Reshaping a nanobody against a Sutterella winged helix protein

The target is a winged helix-turn-helix domain-containing protein from Sutterella, possibly just one domain of it: MVDSRPIHLTGTEFKVLATLMRHKDKVLSHEYLLRTVWGPEYVGETHYVRVVIARLRQKLKEVGFNAELIRAVSGIGYVMETAVAKGEPIS

The starting binder is a nanobody: QVQLVESGGGLVQAGGSLRLSCTASGYPIRYFDLAWYRQAPGKERELVAAIDRDGDTDYADSVKGRFTISRDNTKNTVSLQMDSLKPEDTAVYYCNALLFNRRSFTIQRFWGQGTQVTVSS

The predicted pose of the binder on its target:
Amino acid sequence: MVDSRPIHLTGTEFKVLATLMRHKDKVLSHEYLLRTVWGPEYVGETHYVRVVIARLRQKLKEVGFNAELIRAVSGIGYVMETAVAKGEPIS
Amino acid sequence: QVQLVESGGGLVQAGGSLRLSCTASGYPIRYFDLAWYRQAPGKERELVAAIDRDGDTDYADSVKGRFTISRDNTKNTVSLQMDSLKPEDTAVYYCNALLFNRRSFTIQRFWGQGTQVTVSS
Repeated sequence: MVDSRPIHLTGTEFKVLATLMRHKDKVLSHEYLLRTVWGPEYVGETHYVRVVIARLRQKLKEVGFNAELIRAVSGIGYVMETAVAKGEPIS
Repeated sequence: QVQLVESGGGLVQAGGSLRLSCTASGYPIRYFDLAWYRQAPGKERELVAAIDRDGDTDYADSVKGRFTISRDNTKNTVSLQMDSLKPEDTAVYYCNALLFNRRSFTIQRFWGQGTQVTVSS
């Protein structure tokens, strides 16, 4: 049974996700994500990261991926944690 | 169209071993992150083992040291060697593939039909 349609990401969403996946289990700061994905002129605009992460979590949930694998580290940034270590449930 | 077909399930005594295999068709598995999940009656489906495109593996704590995931990109297969089986390993085991396509900015997930593993005490 084919049980998933492709879930489309914006270019920004894709770049954030790819960056987090490249650095699994490493906390990536808001500033690093902003500089890497948006550019240095966006440094300080942390709400852009928050919005994109929220949308990523929602879209990943639609594919049955555990959205909690992307965890916020308060005041610092985000980390993509290894799914198996978190005991990922699926629906 | 990608299809995943599991095999190798069955009935085994506690302490025994089984090897599950999952064969993909329709796309080369070298592009996928692969995993095995399991679902026992009345429980949520849980991740058991994962192997990414680079061959890096990870395991649920409950199976570490007993289960080994592997992939063979030339045979288009992913396998789960299950040793020292316990009755609590009884479940339907599902092959899972995740395609992260950087050309189309898409994520797509594929599931097999599942194979029953029953471990008797």

The nanobody's CDR3 loop runs along the target's N-terminal stretch, pairing backbones with Ile7 and Leu9. It also reaches a greasy patch formed by the target's helical Phe14, Leu17, Met21 and Val63 and neighboring Phe65. CDR2 and the framework meet the target around Val84. Numbering is sequential along each chain, with no antibody scheme applied, and every swap is in the binder.

All structures and binding effects here are computed rather than measured, so they could be mistaken.

Round one is Leu98Asn/Phe100Leu/Arg102Ile, all in CDR3. Leu98 rests on the target's Phe65, Phe100 on its Phe14, Leu17 and Met21, and Arg102 on its Phe14. Should these swaps be made, recognition of the target is predicted to deteriorate. No reliable pose emerges, and the blame cannot be divided among them. The starting design remains the running best.

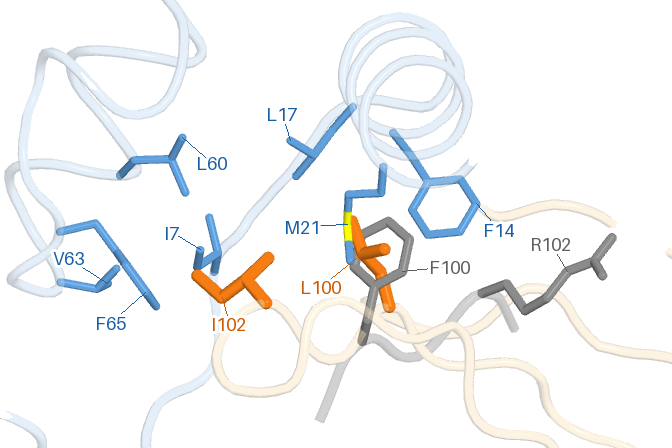
Phe100Leu and Arg102Ile near the target's Phe14, Leu17 and Met21, with old side chains gray, new ones orange and target residues blue. Throughout, dashed lines are the polar contacts of just the one model drawn; some don't hold up in repeat predictions, and the text doesn't count them.

Round two tries Asn101Met/Arg109Thr/Phe110Met, also in CDR3. Asn101 grazes the target's Phe14 and Phe110 its Asp3, while Arg109 hydrogen-bonds to its Ser4 and Gly64 and leans on its Phe65. Against the running best, this is predicted to make a poorer binder. Its placement is uncertain. Threonine's shorter reach is a plausible cause, though untested alone.

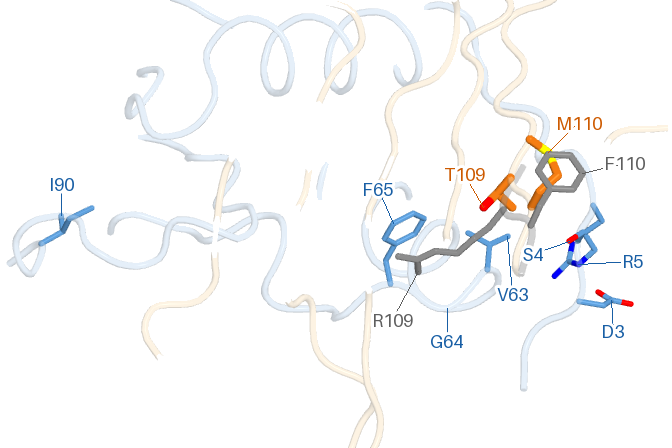
Arg109Thr and Phe110Met beside the target's Asp3, Ser4, Gly64 and Phe65.

Round three is Phe105Asp. This CDR3 phenylalanine pairs its backbone with the target's Leu9 and lies against its Gly11 and Phe14. Relative to the running best, predicted binding weakens. The binder finds no convincing position, probably because a small, charged side chain cannot cover the surface that the ring did.

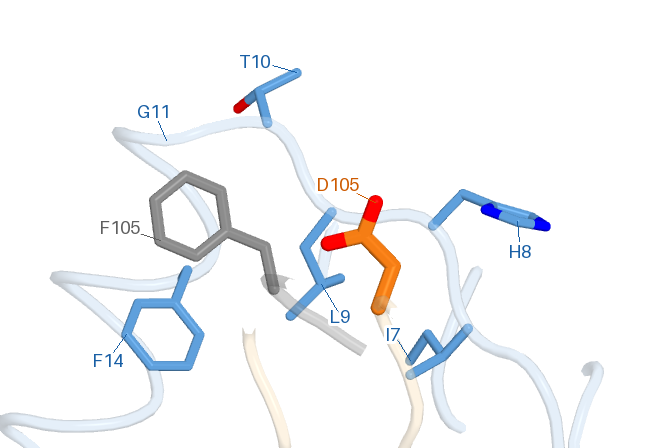
Phe105Asp with the target's Leu9, Gly11 and Phe14.

Round four takes Phe100Leu by itself, replacing the ring that sits on the target's Phe14, Leu17 and Met21. With this swap, recognition is expected to improve greatly, and it becomes the running best. Leucine keeps the same partners. The binder's Arg109 gains a hydrogen bond to the backbone of target Val63, and its Ile107 trades contact with target Leu17 for Ile7. A smaller hydrophobic side chain may let the loop settle better. Round one's setback therefore seems to stem from the accompanying swaps.

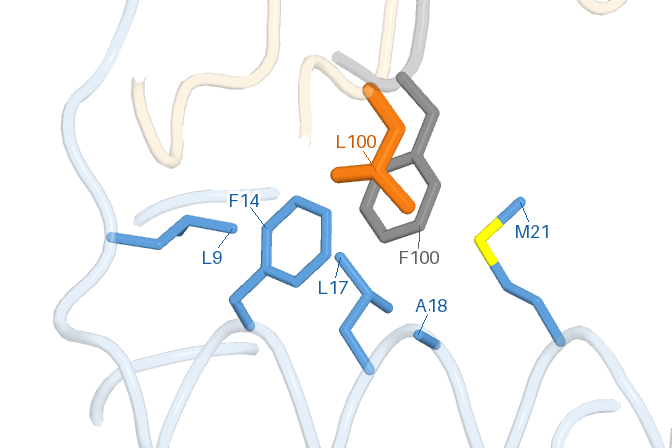
Phe100Leu against the target's Phe14, Leu17, Ala18 and Met21.

Round five brings Asn101Gly/Arg109Asp/Phe110Ser. Asn101 brushes the target's Phe14, Arg109 links its Ser4 to the region around Val63, and Phe110 rests on its Asp3. The variant is predicted to be a far poorer binder than the running best. The pose changes: Asp109 forms a salt bridge with target Lys24, while Gly101 and Ser110 hold no lasting contact. The new charge pair apparently cannot replace the lost interactions.

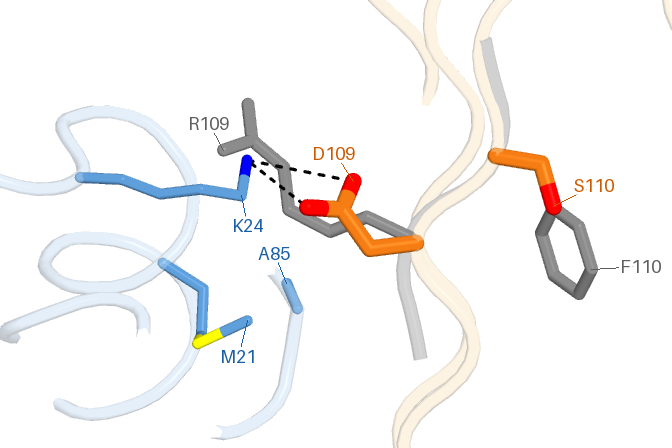
An overlay showing Arg109Asp and Phe110Ser with the target's Met21, Lys24 and Ala85.

Round six combines Phe32Leu/Phe105Trp/Ile107Leu. Phe32, in CDR1, has no steady target contact. Phe105 covers the target's Gly11 and Phe14, and Ile107, in CDR3, touches its Ile7, Leu9 and Val63. Modelled binding improves, and all three swaps carry forward. Trp105 additionally reaches target Thr10, Leu107 now sits on target Leu17 and Val63, and both keep their backbone hydrogen bonds. Leu32 stays off the interface. A broader ring and a differently branched side chain may fit better, but neither can be credited separately.

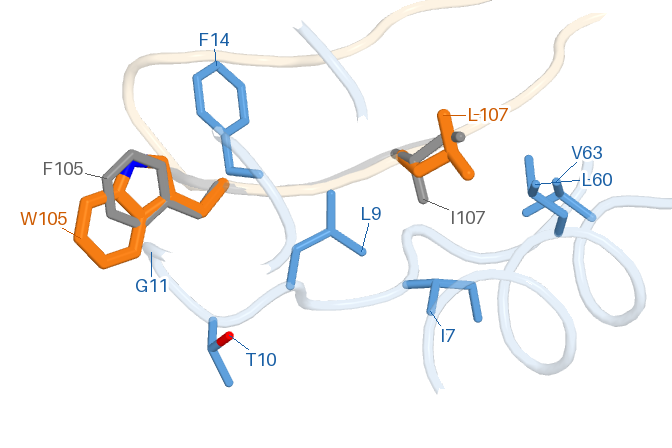
Ile107Leu and Phe105Trp among the target's Ile7, Leu9, Thr10, Gly11, Phe14 and Val63.

Round seven is Asp33Asn/Arg53Thr/Thr106Val. Asp33, in CDR1, forms a salt bridge with the target's Lys24. Arg53, in CDR2, skims its Met21, and Thr106, in CDR3, lies on its Pro6 and Ile7. Should these swaps be made, recognition is predicted to improve, so this is the new running best. Asn33 loses the bridge and only grazes target Met21, while Thr53 makes no steady contact. Val106 meets target Pro6 and His8, and the binder's Leu107 picks up target Leu9. Valine keeps threonine's shape without the hydroxyl, which may suit the proline ring, though the gain belongs to the trio.

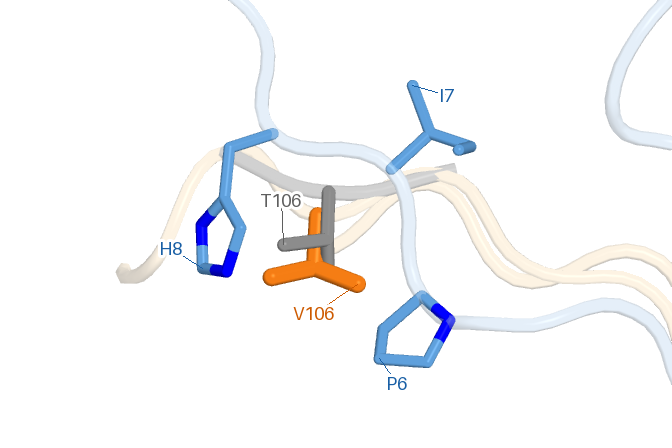
Thr106Val alongside the target's Pro6, Ile7 and His8.

Round eight tests Phe110Lys, where the ring rests against the target's Asp3. Against the running best, it is predicted to leave a much poorer binder. Lysine does form a salt bridge with that aspartate, but the binder's Gln108 loses contact with target Arg5. An exposed charge pair may be worth less here than the packing of a flat ring.

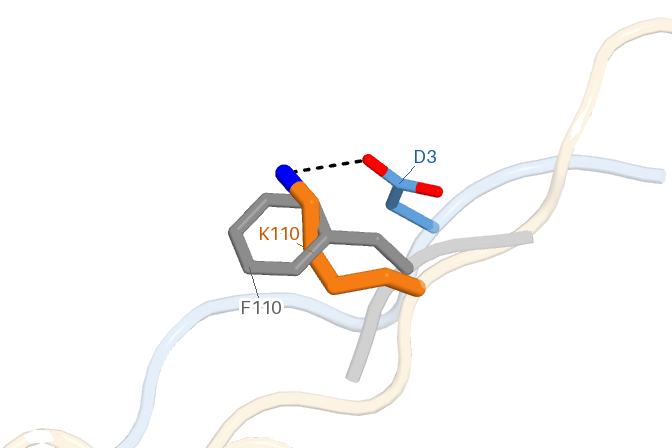
Phe110Lys next to the target's Asp3.

Round nine is Leu107Tyr. The leucine pairs its backbone with the target's Ile7 and nestles among its Leu9, Leu17 and Val63. Computed binding falls sharply, and no dependable pose is found. A pocket that accepts isoleucine and leucine is probably too tight, or too greasy, for a ring tipped with a hydroxyl.

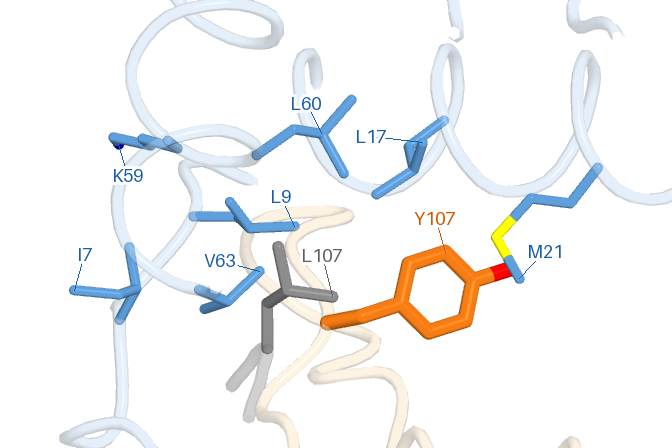
An overlay showing Leu107Tyr with the target's Ile7, Leu9, Leu17 and Val63.

Round ten joins Asn33Tyr/Tyr59Lys/Phe110Lys. Asn33 lightly touches the target's Met21, Tyr59 in CDR2 brushes its Val84, and Phe110 lies on its Asp3. With these swaps, recognition is expected to deteriorate greatly. Tyr33 packs against target Met21 and hydrogen-bonds to its backbone, the binder's Asp52 reaches target Lys24, and Lys59 has no steady partner. Lys110 again pairs with target Asp3. Since that swap was costly alone, it may explain the loss despite the added contacts.

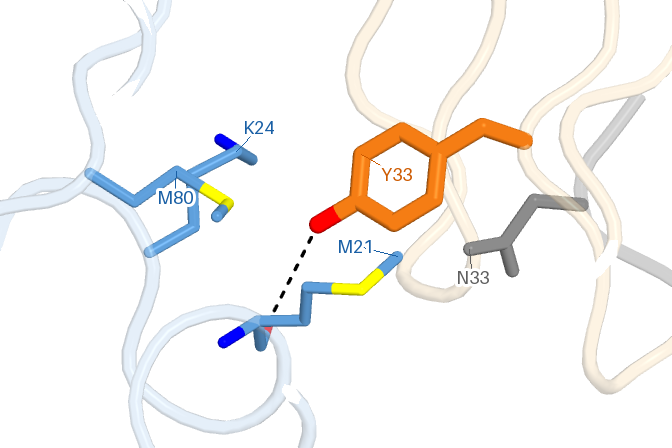
Asn33Tyr near the target's Met21, Lys24 and Met80.

Round eleven tries Phe110Ile, again replacing the ring beside the target's Asp3. The result is predicted to be a poorer binder than the running best, though by less than with lysine. Isoleucine still touches the aspartate, so the contacts do not explain the drop. Hydrophobicity may supply part of what this position needs, and aromatic shape the rest.

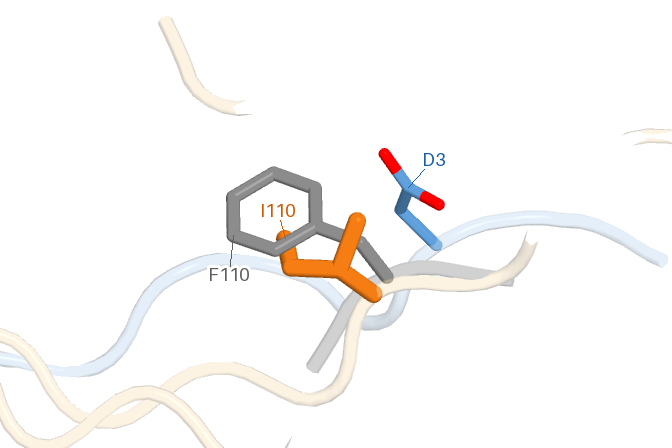
Phe110Ile next to the target's Asp3.

Round twelve takes Arg102Ile alone, changing a side chain that lies against the target's Phe14. Relative to the running best, predicted binding deteriorates steeply. The binder adopts another pose, with Ile102 on the target's Leu17, Met21 and Phe65. Arginine can lie along an aromatic ring while keeping its charge in water, whereas isoleucine may seek out the greasy patch and displace the loop. This could also have contributed in round one.

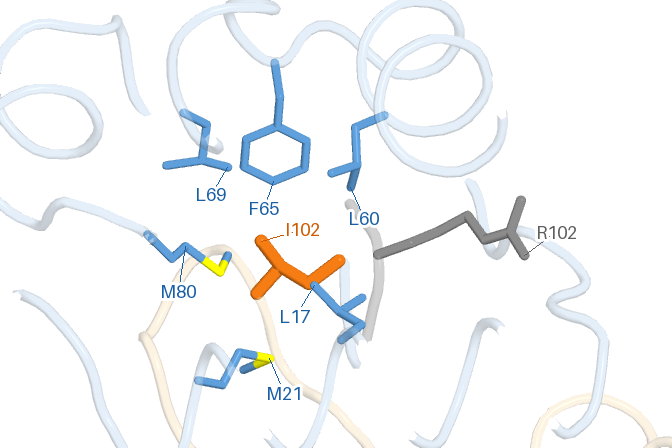
An overlay showing Arg102Ile with the target's Leu17, Met21 and Phe65.

Round thirteen is Asn101Gln/Val106Asn/Leu107Lys. Asn101 skims the target's Phe14, Val106 touches its Pro6 and His8, and Leu107 fills the pocket by its Leu9, Leu17 and Val63. Should these swaps be made, recognition is predicted to suffer badly. The complex has no trustworthy arrangement. Burying lysine's charge is a likely problem, although the other swaps may share the blame.

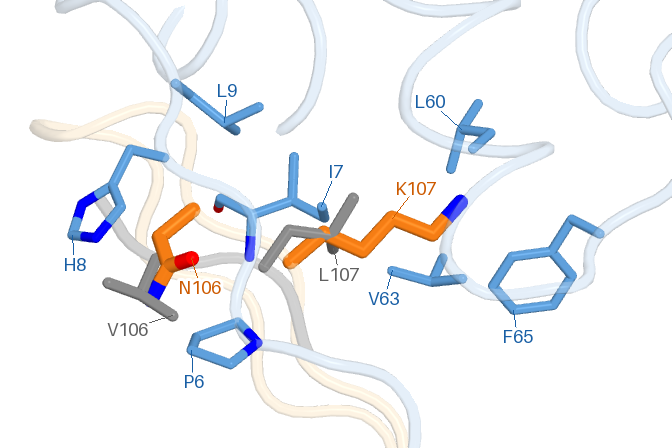
An overlay showing Leu107Lys and Val106Asn with the target's Pro6, His8, Leu9 and Val63.

Round fourteen introduces Asp58His/Leu98Met/Arg109Leu. Asp58, in CDR2, hydrogen-bonds to the target's Thr82 and sits near the like charge of its Asp25. Leu98 and Arg109 both touch target Phe65, with Arg109 also bonding to target Ser4 and Gly64. Against the running best, the prediction is a far poorer binder, with no settled pose. Leucine's side chain cannot donate hydrogen bonds as arginine's does, which may outweigh any relief of charge repulsion.

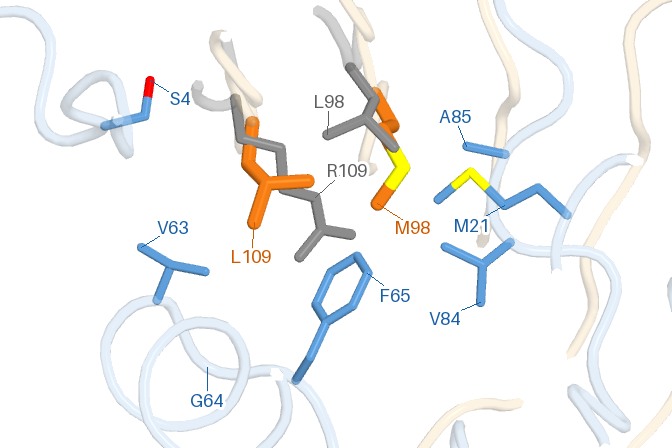
Arg109Leu and Leu98Met near the target's Ser4, Val63, Gly64 and Phe65.

Round fifteen is Asn33Met/Val106His/Arg109Phe. Asn33 grazes the target's Met21, Val106 rests on its Pro6 and His8, and Arg109 spans its Ser4 and Gly64. Modelled binding drops heavily, and the binder cannot be placed with confidence. Threonine, aspartate, leucine and phenylalanine at binder position 109 have now each accompanied a predicted loss. That suggests arginine matters, though it was never swapped alone.

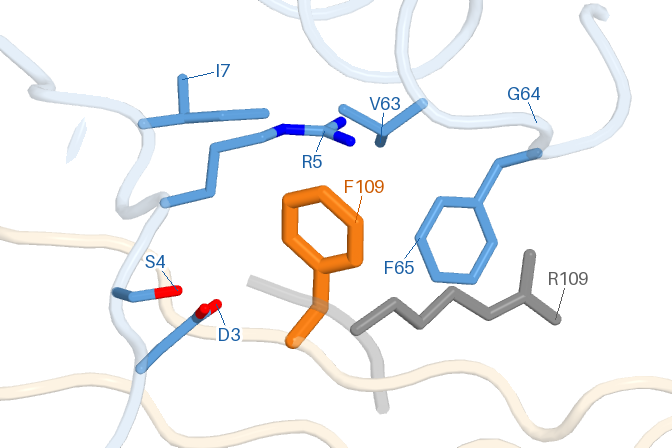
Arg109Phe with the target's Ser4, Val63, Gly64 and Phe65.

Round sixteen tries Asp58Tyr/Arg102Thr/Val106Tyr. Asp58 bonds to the target's Thr82, Arg102 leans on its Phe14, and Val106 meets its Pro6 and His8. With these swaps, recognition is expected to worsen greatly. Tyr58 touches target Lys86 instead, Thr102 stays on target Phe14, and Tyr106 keeps only target Pro6. The binder's Trp105 and Leu107 both lose packing on target Leu9, and Trp105 also leaves Thr10. Tyrosine's bulk at 106 may disturb its neighbors, but no variant isolates it.

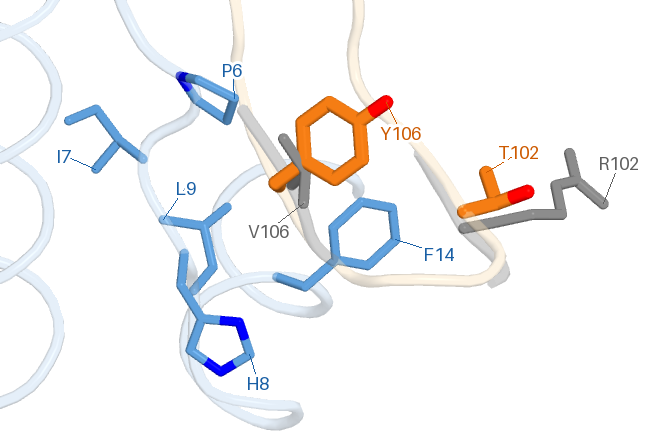
Val106Tyr and Arg102Thr with the target's Pro6, His8, Leu9 and Phe14.

The best design overall comes from round seven and carries Phe32Leu/Asp33Asn/Arg53Thr/Phe100Leu/Phe105Trp/Thr106Val/Ile107Leu. It is predicted to bind far better than the start, with a confidently modelled interface.

Its sequence is: QVQLVESGGGLVQAGGSLRLSCTASGYPIRYLNLAWYRQAPGKERELVAAIDTDGDTDYADSVKGRFTISRDNTKNTVSLQMDSLKPEDTAVYYCNALLLNRRSWVLQRFWGQGTQVTVSS

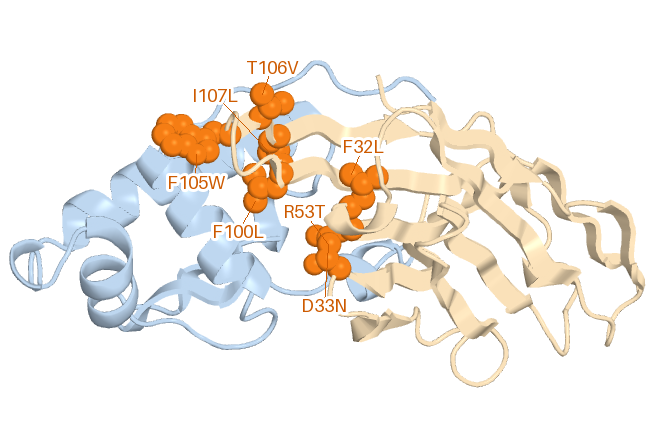
The whole final complex, with the target pale blue, the binder pale orange and side chains that differ from the start as orange spheres.

For this target, the predictions favor a CDR3 that pairs its backbone with the target's Ser4, Ile7 and Leu9 while fitting hydrophobic side chains to the adjoining helices. The clearest gain is leucine at binder position 100, against target Phe14, Leu17 and Ala18. The predictions also favor a large aromatic at 105 over target Gly11 and Phe14, a compact residue such as valine at 106, and leucine or isoleucine in the pocket at 107. They favor keeping the binder's Arg102, Phe110 and, on less direct evidence, Arg109, with Leu98 and Asp58 as plausible supports.

What they disfavor on the binder is aspartate at 105, tyrosine or probably a charge at 107, isoleucine at 102, and giving up the ring at 110. Fit appears to count for more than added salt bridges, since neither new charge pair came with better predicted binding.